The target is a scorpion toxin-like knottin from Lupinus. Its binding site combines a largely nonpolar strand surface, an adjoining loop and nearby helical residues.

Target sequence: MAEAFVKKMTLFIVVTLLVWKIQPAECNALNYPLSPCSQPDCMDNCKRILRELYIIGFCANISSCICIYI

The starting binder is a nanobody: QVQLQESGGGLVQPGGSLTLSCAASGYTEPPIFLGWFRQAPGKENEGVAAILTNNGITTYADSVKGRFTISRDNAKDTVYLRMNSLKPEDTAIYYCASLHYDYDTGKYYIYWGQGTQVTVSS

Predicted starting complex, target first:
């Protein structure tokens, strides 16, 4: 209750003071095991799993695909 | 703080070419990727092209493969999107984006530029 009010007020102040949309967005990450990991395969799997939430997929190593979403 | 500034947008005829630039600054660790997204009126945001900074691997949306080329300055502060054979459906606001990992928080953050308009019309 009080947390939601404070969060809304903080966001409102930031939005009203900034005419420009210059804000970072915290992203979520999924570790999708994929061996061997190739960039095209990683991206295809991330798109399939996350659909419209998908931002990008990248291989962290030969056996791990990281899917980024918001 | 990370800042991204796009430039190079404009009005061009079908079949024409444009090169977009993105100046990136305000970071101490290299981003994971630098890339371009676009949003046309009434459509969802779409990834267009990206370059992974650690190995230089590039990726493209299927709709732009063979027509668009992403490249990065060797000094690594600027990325470019060369767009050839432009079509009316390429009309959109193009946003530069960077993905960063923050070792202190253990979280990923994506930063967006303000966008540059590309209009392909007779």
């Amino acid at each position: 209750m009080a947390e939601a009010f404070v969060k809304k007020m903080t966001l409102f102040i930031v939005v009203t003071l900034l005419v420009w949309k210059i804000q970072p967005a915290e992203c979520n990450a999924l570790n999708y095991p994929l061996s061997p990991c190739s960039q095209p395969d990683c991206m295809d799997n991330c798109k399939r799993i996350l659909r419209e939430l998908y931002i990008i997929g990248f291989c962290a190593n030969i056996s791990s695909c990281i899917c980024i979403y918001i | 703080q990370v800042q991204l500034q796009e430039s190079g947008g404009g009005l061009v005829q079908p079949g024409g070419s444009l090169t977009l630039s993105c100046a990136a600054s305000g970071y101490t660790e290299p981003p994971i990727f630098l890339g371009w997204f676009r949003q046309a009126p009434g459509k969802e945001n779409e990834g267009v092209a990206a370059i992974l900074t650690n190995n230089g691997i590039t990726t493209y949306a299927d709709s732009v493969k063979g027509r668009f080329t992403i490249s990065r300055d060797n000094a690594k502060d600027t990325v470019y999107l060369r767009m050839n054979s432009l079509k009316p459906e390429d009309t959109a606001i193009y946003y530069c984006a960077s993905l960063h990992y923050d070792y202190d928080t253990g979280k990923y953050y994506i930063y967006w530029g303000q966008g540059t308009q590309v209009t392909v019309s007779s």

Residues are numbered sequentially along each chain, without an antibody numbering scheme. All structures, and all judgments of whether binding rises, falls or holds steady, are computed rather than measured. Each variant is built from and compared with the reference, the best design so far. Substitutions are always in the binder.

## Variant 1

Q: Classify the predicted effect of Tyr108Met + Tyr109Trp + Tyr111Asp on binding as increased, decreased or unchanged.

A: Decreased. In the reference, these CDR3 tyrosines cover target Ala29, Phe58 and Ile68 (Tyr108), Glu26 (Tyr109) and Pro24 (Tyr111). The variant cannot be placed reliably, and no single substitution can be blamed.

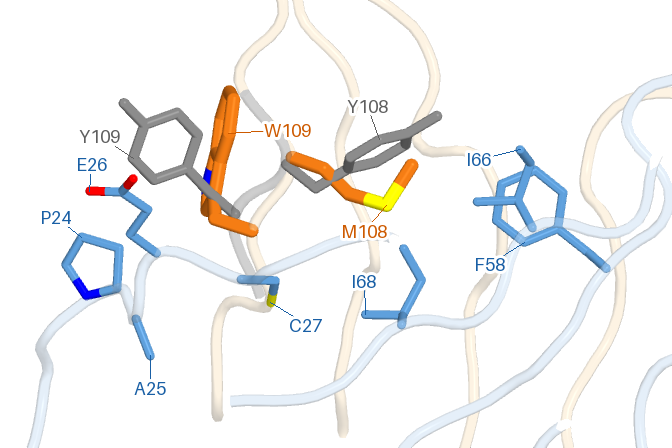
Tyr108Met and Tyr109Trp, overlaid on the earlier pose near target Glu26, Phe58 and Ile68, with old side chains gray, new ones orange and target residues blue. Dashes in these pictures mark polar contacts in a single prediction; the text counts only contacts that most of the models share.

## Variant 2

Q: Quick check on Tyr108Lys: predicted gain, loss or wash?

A: Loss. Tyr108 makes a backbone hydrogen bond with target Cys27 while its ring lies on nonpolar strand residues. Lysine leaves the pose uncertain, probably because a flexible, charged chain suits that surface poorly.

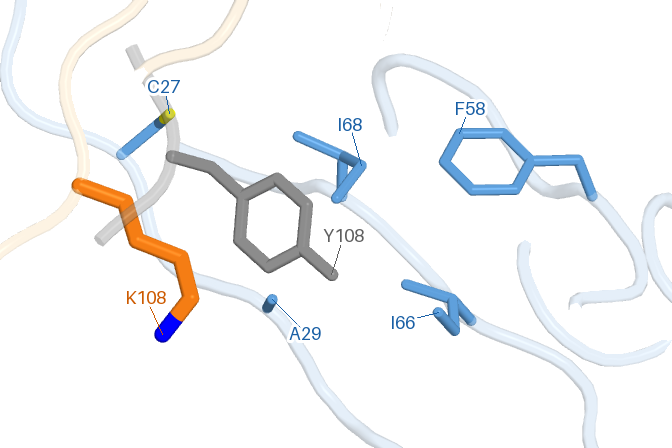
Tyr108Lys beside target Ala29, Phe58 and Ile68.

## Variant 3

Q: Describe the predicted binding consequence of Asn55Asp.

A: None. Neither side chain at this CDR2 position keeps steady contact with the target in this design. Asn55 stays.

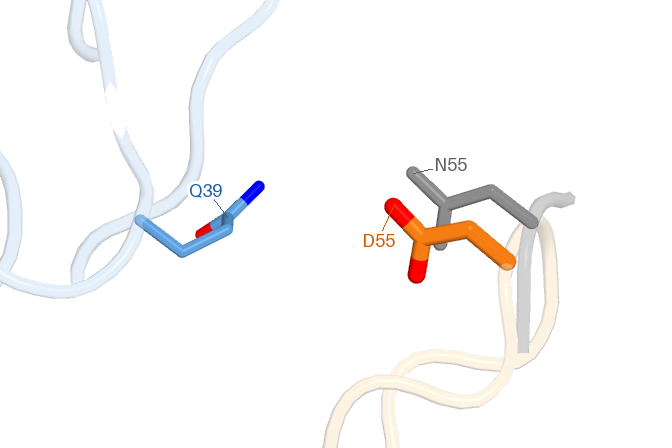
Asn55Asp near target Gln39.

## Variant 4

Q: Is Asp104Gly predicted to harm binding?

A: No, it is likely neutral. This CDR3 position has no lasting target contact before or after, so removing its side chain apparently costs little. The reference stands.

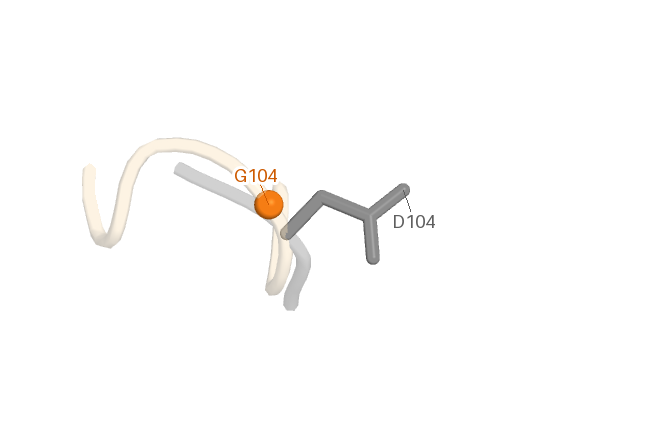
Asp104Gly, with no target residue close enough to show.

## Variant 5

Q: Is predicted binding increased, decreased or unchanged by Ile32Trp?

A: Decreased. Ile32 in CDR1 rests against target Phe58. With tryptophan, no dependable pose emerges, suggesting that the indole is too bulky here.

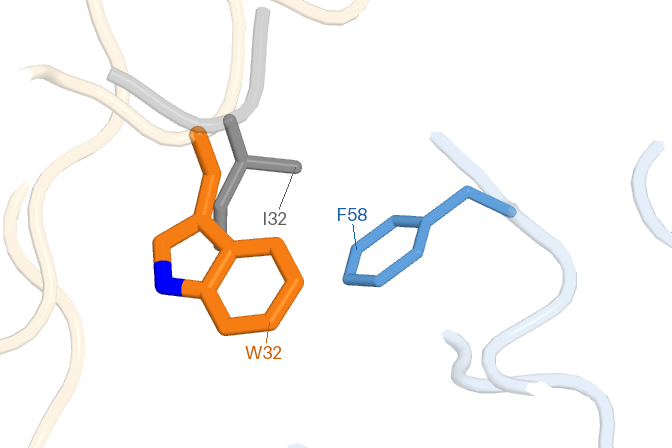
Ile32Trp beside target Phe58.

## Variant 6

Q: Leu99Arg: expected gain, loss or wash?

A: Loss. Leu99 in CDR3 makes a hydrophobic contact with target Ile68. Arginine leaves the complex poorly defined, plausibly because it brings a polar, charged group into nonpolar surroundings.

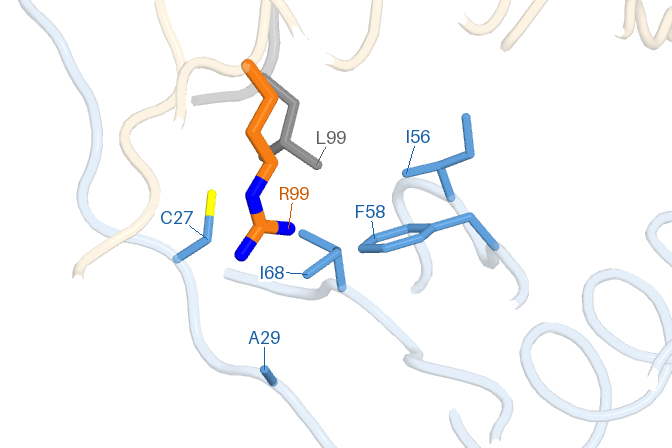
Leu99Arg, overlaid on the earlier pose near target Ile56, Phe58 and Ile68.

## Variant 7

Q: What is the predicted binding consequence of Asn54Gln?

A: None. Even lengthened by a carbon, this CDR2 amide finds no consistent partner on the target. The starting design remains the reference.

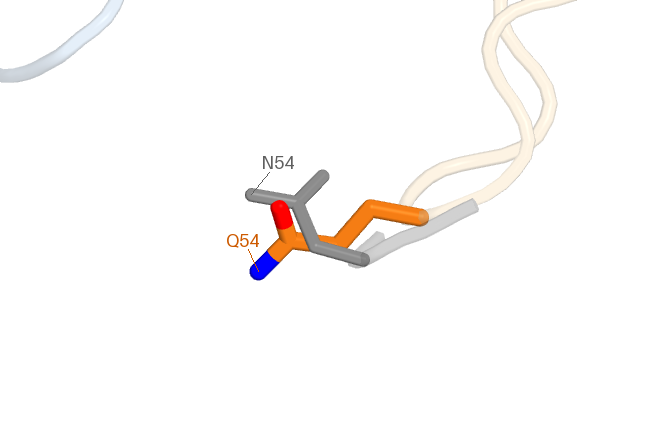
Asn54Gln, with no target residue within drawing range.

## Variant 8

Q: Is Phe33Ala + Tyr108Phe + Ile110Leu expected to harm binding?

A: No, it is likely beneficial, and this becomes the reference. Ala33 in CDR1 only grazes target Ile56, which Phe33 lay against. Phe108 sheds a hydroxyl but keeps the tyrosine's contacts. Leu110 in CDR3 retains the backbone hydrogen bond to target Ala25 while giving up packing with Ala25 and Cys27.

Elsewhere, binder Leu52 reaches target Met43, binder Trp112 gains packing and a backbone hydrogen bond with target Gln23, and binder Phe37 leaves target Ile55. A small repositioning may explain the benefit, but no substitution can be credited alone.

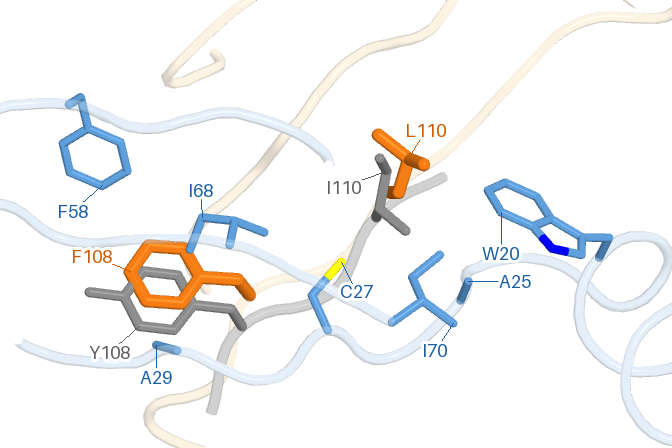
Tyr108Phe and Ile110Leu near target Ala25, Cys27, Phe58 and Ile68.

## Variant 9

Q: Classify predicted binding after Ile57Tyr as increased, decreased or unchanged.

A: Increased, by a large margin. Ile57 in CDR2 touches only target Gln39, whereas tyrosine spans Gln39, Pro40 and Met43. A flat ring probably fits this helical face well, since aromatics pair favorably with proline and methionine. Tyr57 joins the reference.

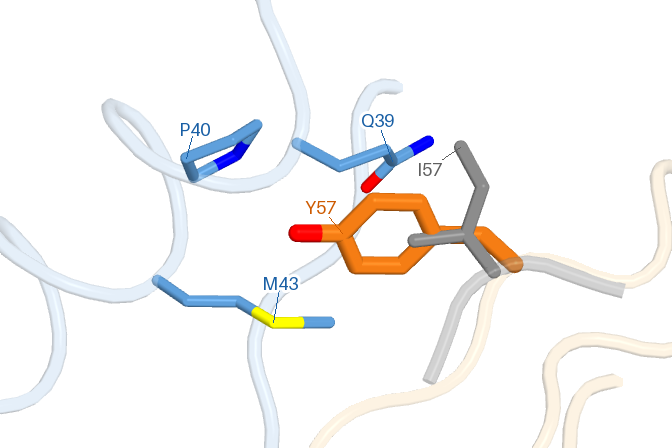
Ile57Tyr against target Gln39, Pro40 and Met43.

## Variant 10

Q: Quick check on Tyr57Leu: predicted gain, loss or wash?

A: A large loss. Leucine touches the same target residues, but its neighbors shift. Binder Leu52 trades target Gln39 for Ile56, and binder Thr59 leaves target Met43 to contact and hydrogen-bond with Tyr54. A branched chain seemingly cannot seat CDR2 as the ring does.

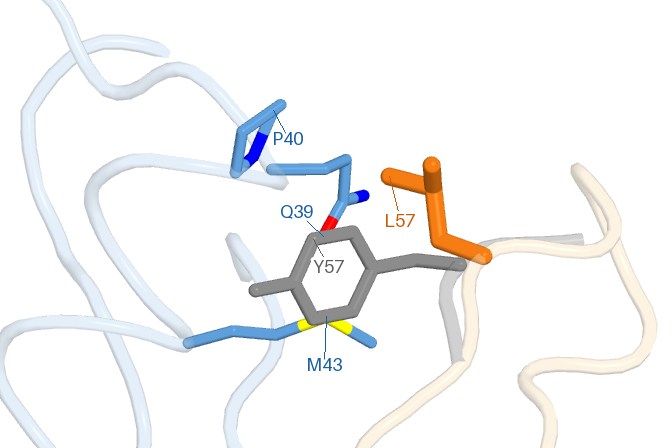
Tyr57Leu near target Gln39, Pro40 and Met43, with the old binder overlaid on the new pose.

## Variant 11

Q: Give a verdict on the predicted binding consequence of Tyr57Trp + Tyr109Phe + Tyr111Asp.

A: Decline, and a steep one. Trp57 still meets target Gln39, Pro40 and Met43, Phe109 still meets Pro24 and Glu26, and Asp111 still meets Pro24. The contacts do not explain the result or single out a cause.

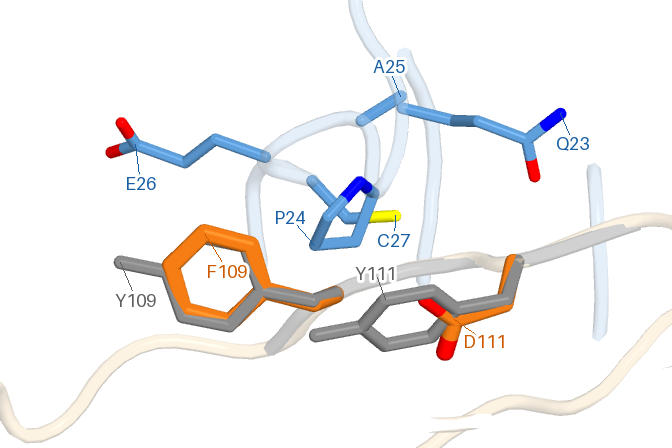
Tyr109Phe and Tyr111Asp along the target loop from Gln23 to Cys27.

## Variant 12

Q: Is Leu52Ala predicted to harm binding?

A: Yes, severely. Leu52 in CDR2 bridges target Gln39 and Met43 in the helix and Phe58 in the strand. With alanine the pose becomes unreliable, presumably because a methyl group leaves too much space unfilled.

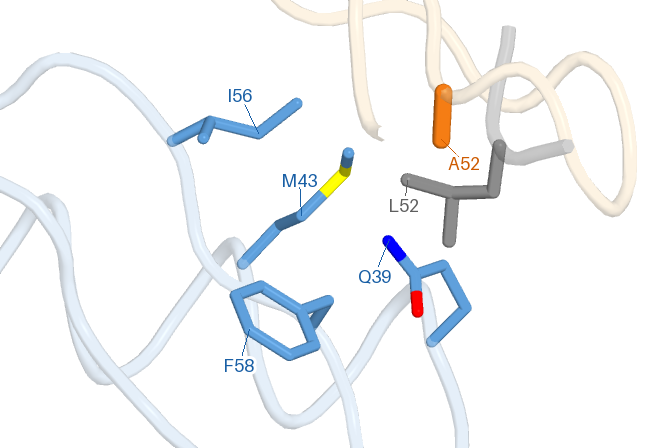
Leu52Ala among target Gln39, Met43 and Phe58.

## Variant 13

Q: Does Leu52Val leave predicted binding increased, decreased or unchanged?

A: About unchanged. Valine keeps target Gln39 but loses Met43 and Phe58. Set beside alanine, this suggests that some branched bulk matters more than each individual contact. Leu52 stays.

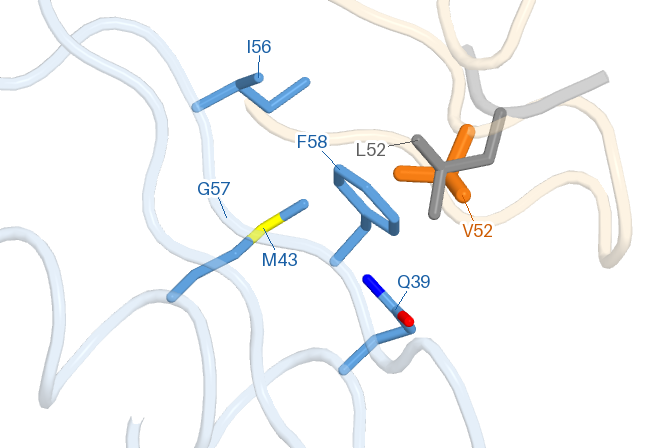
Leu52Val among target Gln39, Met43 and Phe58.

## Variant 14

Q: Tyr57Phe: expected gain, loss or wash?

A: Wash. Phenylalanine covers target Gln39, Pro40 and Met43 as tyrosine does, implying that the ring matters and the hydroxyl is dispensable. The reference keeps Tyr57.

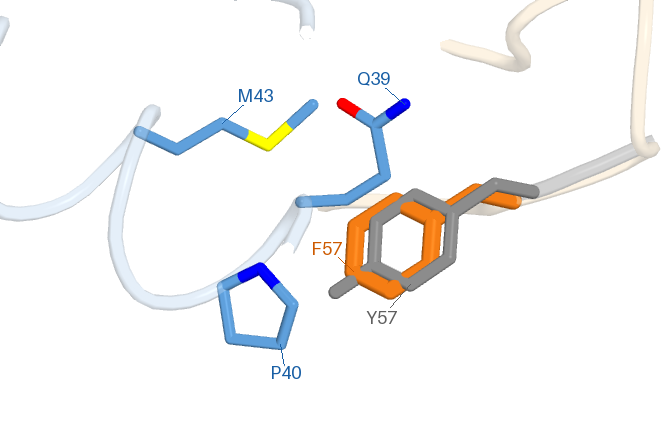
Tyr57Phe against target Gln39, Pro40 and Met43.

## Variant 15

Q: Sum up the predicted binding consequence of Ile32Met + Thr59Ile + Leu99Asn.

A: Decline, by a wide margin. The original residues touch target Phe58, Met43 and Ile68, respectively, and the variant has no trustworthy pose. Polar Asn99 beside target Ile68 is a suspect, given the arginine result, but its effect is not isolated.

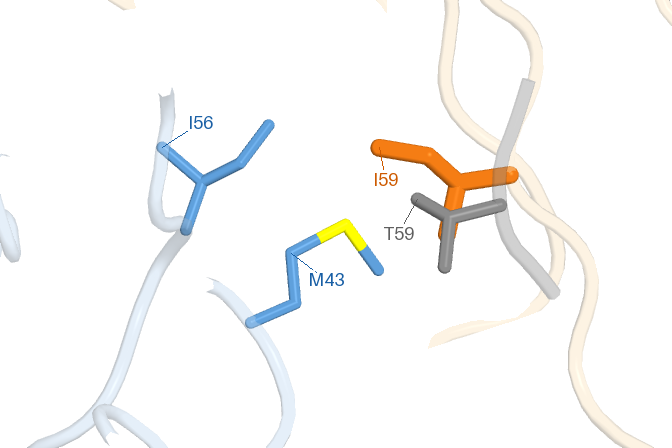
Thr59Ile near target Met43 and Ile56.

## Variant 16

Q: Is Leu52Val + Leu110Phe + Tyr111Arg expected to harm binding?

A: Yes, greatly. Val52 exchanges the leucine's partners for target Ile56. Phe110 keeps its backbone bond to target Ala25 but moves from Trp20 to Cys27 and Ile68, while Arg111 stays on Pro24. Binder Tyr109 loses target Glu26, and binder Trp112 loses Gln23.

New contacts, from binder Phe37 to target Ile55 and Ile70 and from binder Asn55 to target Gln39, apparently do not compensate. Since Val52 alone is tolerated, suspicion falls on the CDR3 substitutions or the combination.

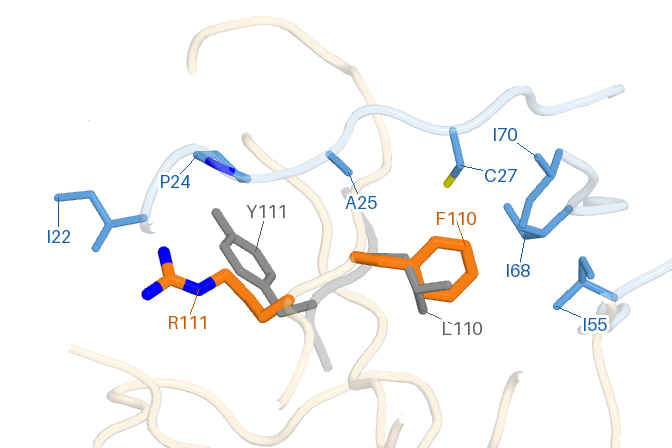
Leu110Phe and Tyr111Arg near target Pro24, Ala25, Cys27 and Ile68.

## Variant 17

Q: On the current reference, is predicted binding increased, decreased or unchanged by Asn55Asp?

A: Increased. Asn55 now brushes target Gln39, and aspartate turns that into a hydrogen bond, its carboxylate being a good acceptor for the glutamine amide. The same substitution was neutral earlier, so the intervening changes probably brought the pair into range. Asp55 enters the reference.

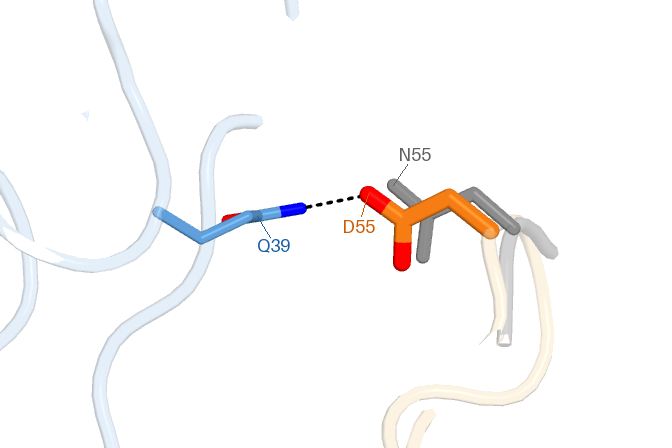
Asn55Asp beside target Gln39.

## Variant 18

Q: Quick check on Phe108Val: predicted gain, loss or wash?

A: Loss. Valine preserves the backbone bond to target Cys27 and touches Cys27 and Ile68, but loses Ala29, Phe58 and Ile66. It appears too short to cover the strand surface, so Phe108 stays.

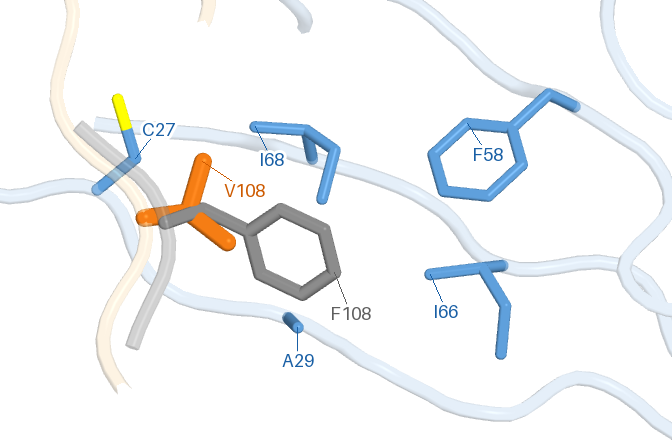
Phe108Val near target Cys27, Ala29, Phe58, Ile66 and Ile68.

## The resulting design

The best design carries Phe33Ala + Asn55Asp + Ile57Tyr + Tyr108Phe + Ile110Leu. It has a confidently modelled interface and is predicted to bind far better than the start.

Final sequence: QVQLQESGGGLVQPGGSLTLSCAASGYTEPPIALGWFRQAPGKENEGVAAILTNDGYTTYADSVKGRFTISRDNAKDTVYLRMNSLKPEDTAIYYCASLHYDYDTGKFYLYWGQGTQVTVSS

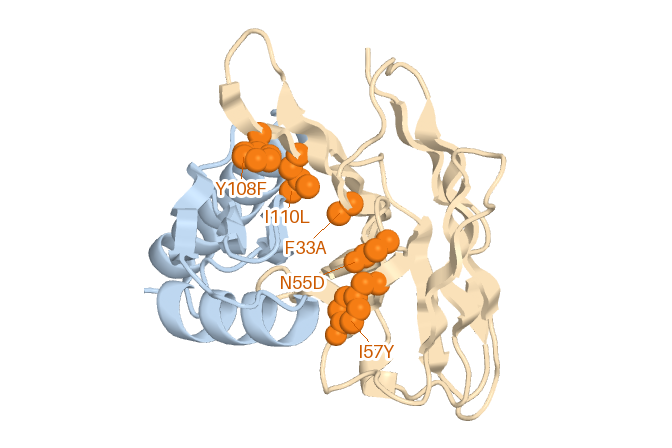
The final complex, with the target pale blue, the binder pale orange and side chains that differ from the start as orange spheres.

## What this target wants

On the target's strands, the predictions favor an aromatic ring at binder position 108, flanked by aliphatic Ile32 and Leu99. On the helix bearing target Gln39, Pro40 and Met43, they favor tyrosine or phenylalanine at binder 57 and leucine or valine at 52. Aspartate at binder 55 helps when target Gln39 is within reach.

Along the target's loop, the favored model keeps backbone hydrogen bonds from binder 108 and 110 to target Cys27 and Ala25. Binder Tyr109 and Tyr111 flank target Pro24, and binder Lys107 forms a salt bridge with target Glu26. Framework Phe37, Asn45 and Trp112 of the binder gather around target Trp20. The individual contributions of these loop and framework contacts are untested.

The predictions argue against positive charge at binder 99 or 108, tryptophan at 32, alanine at 52, and swapping the rings at 57 or 108 for branched aliphatic chains.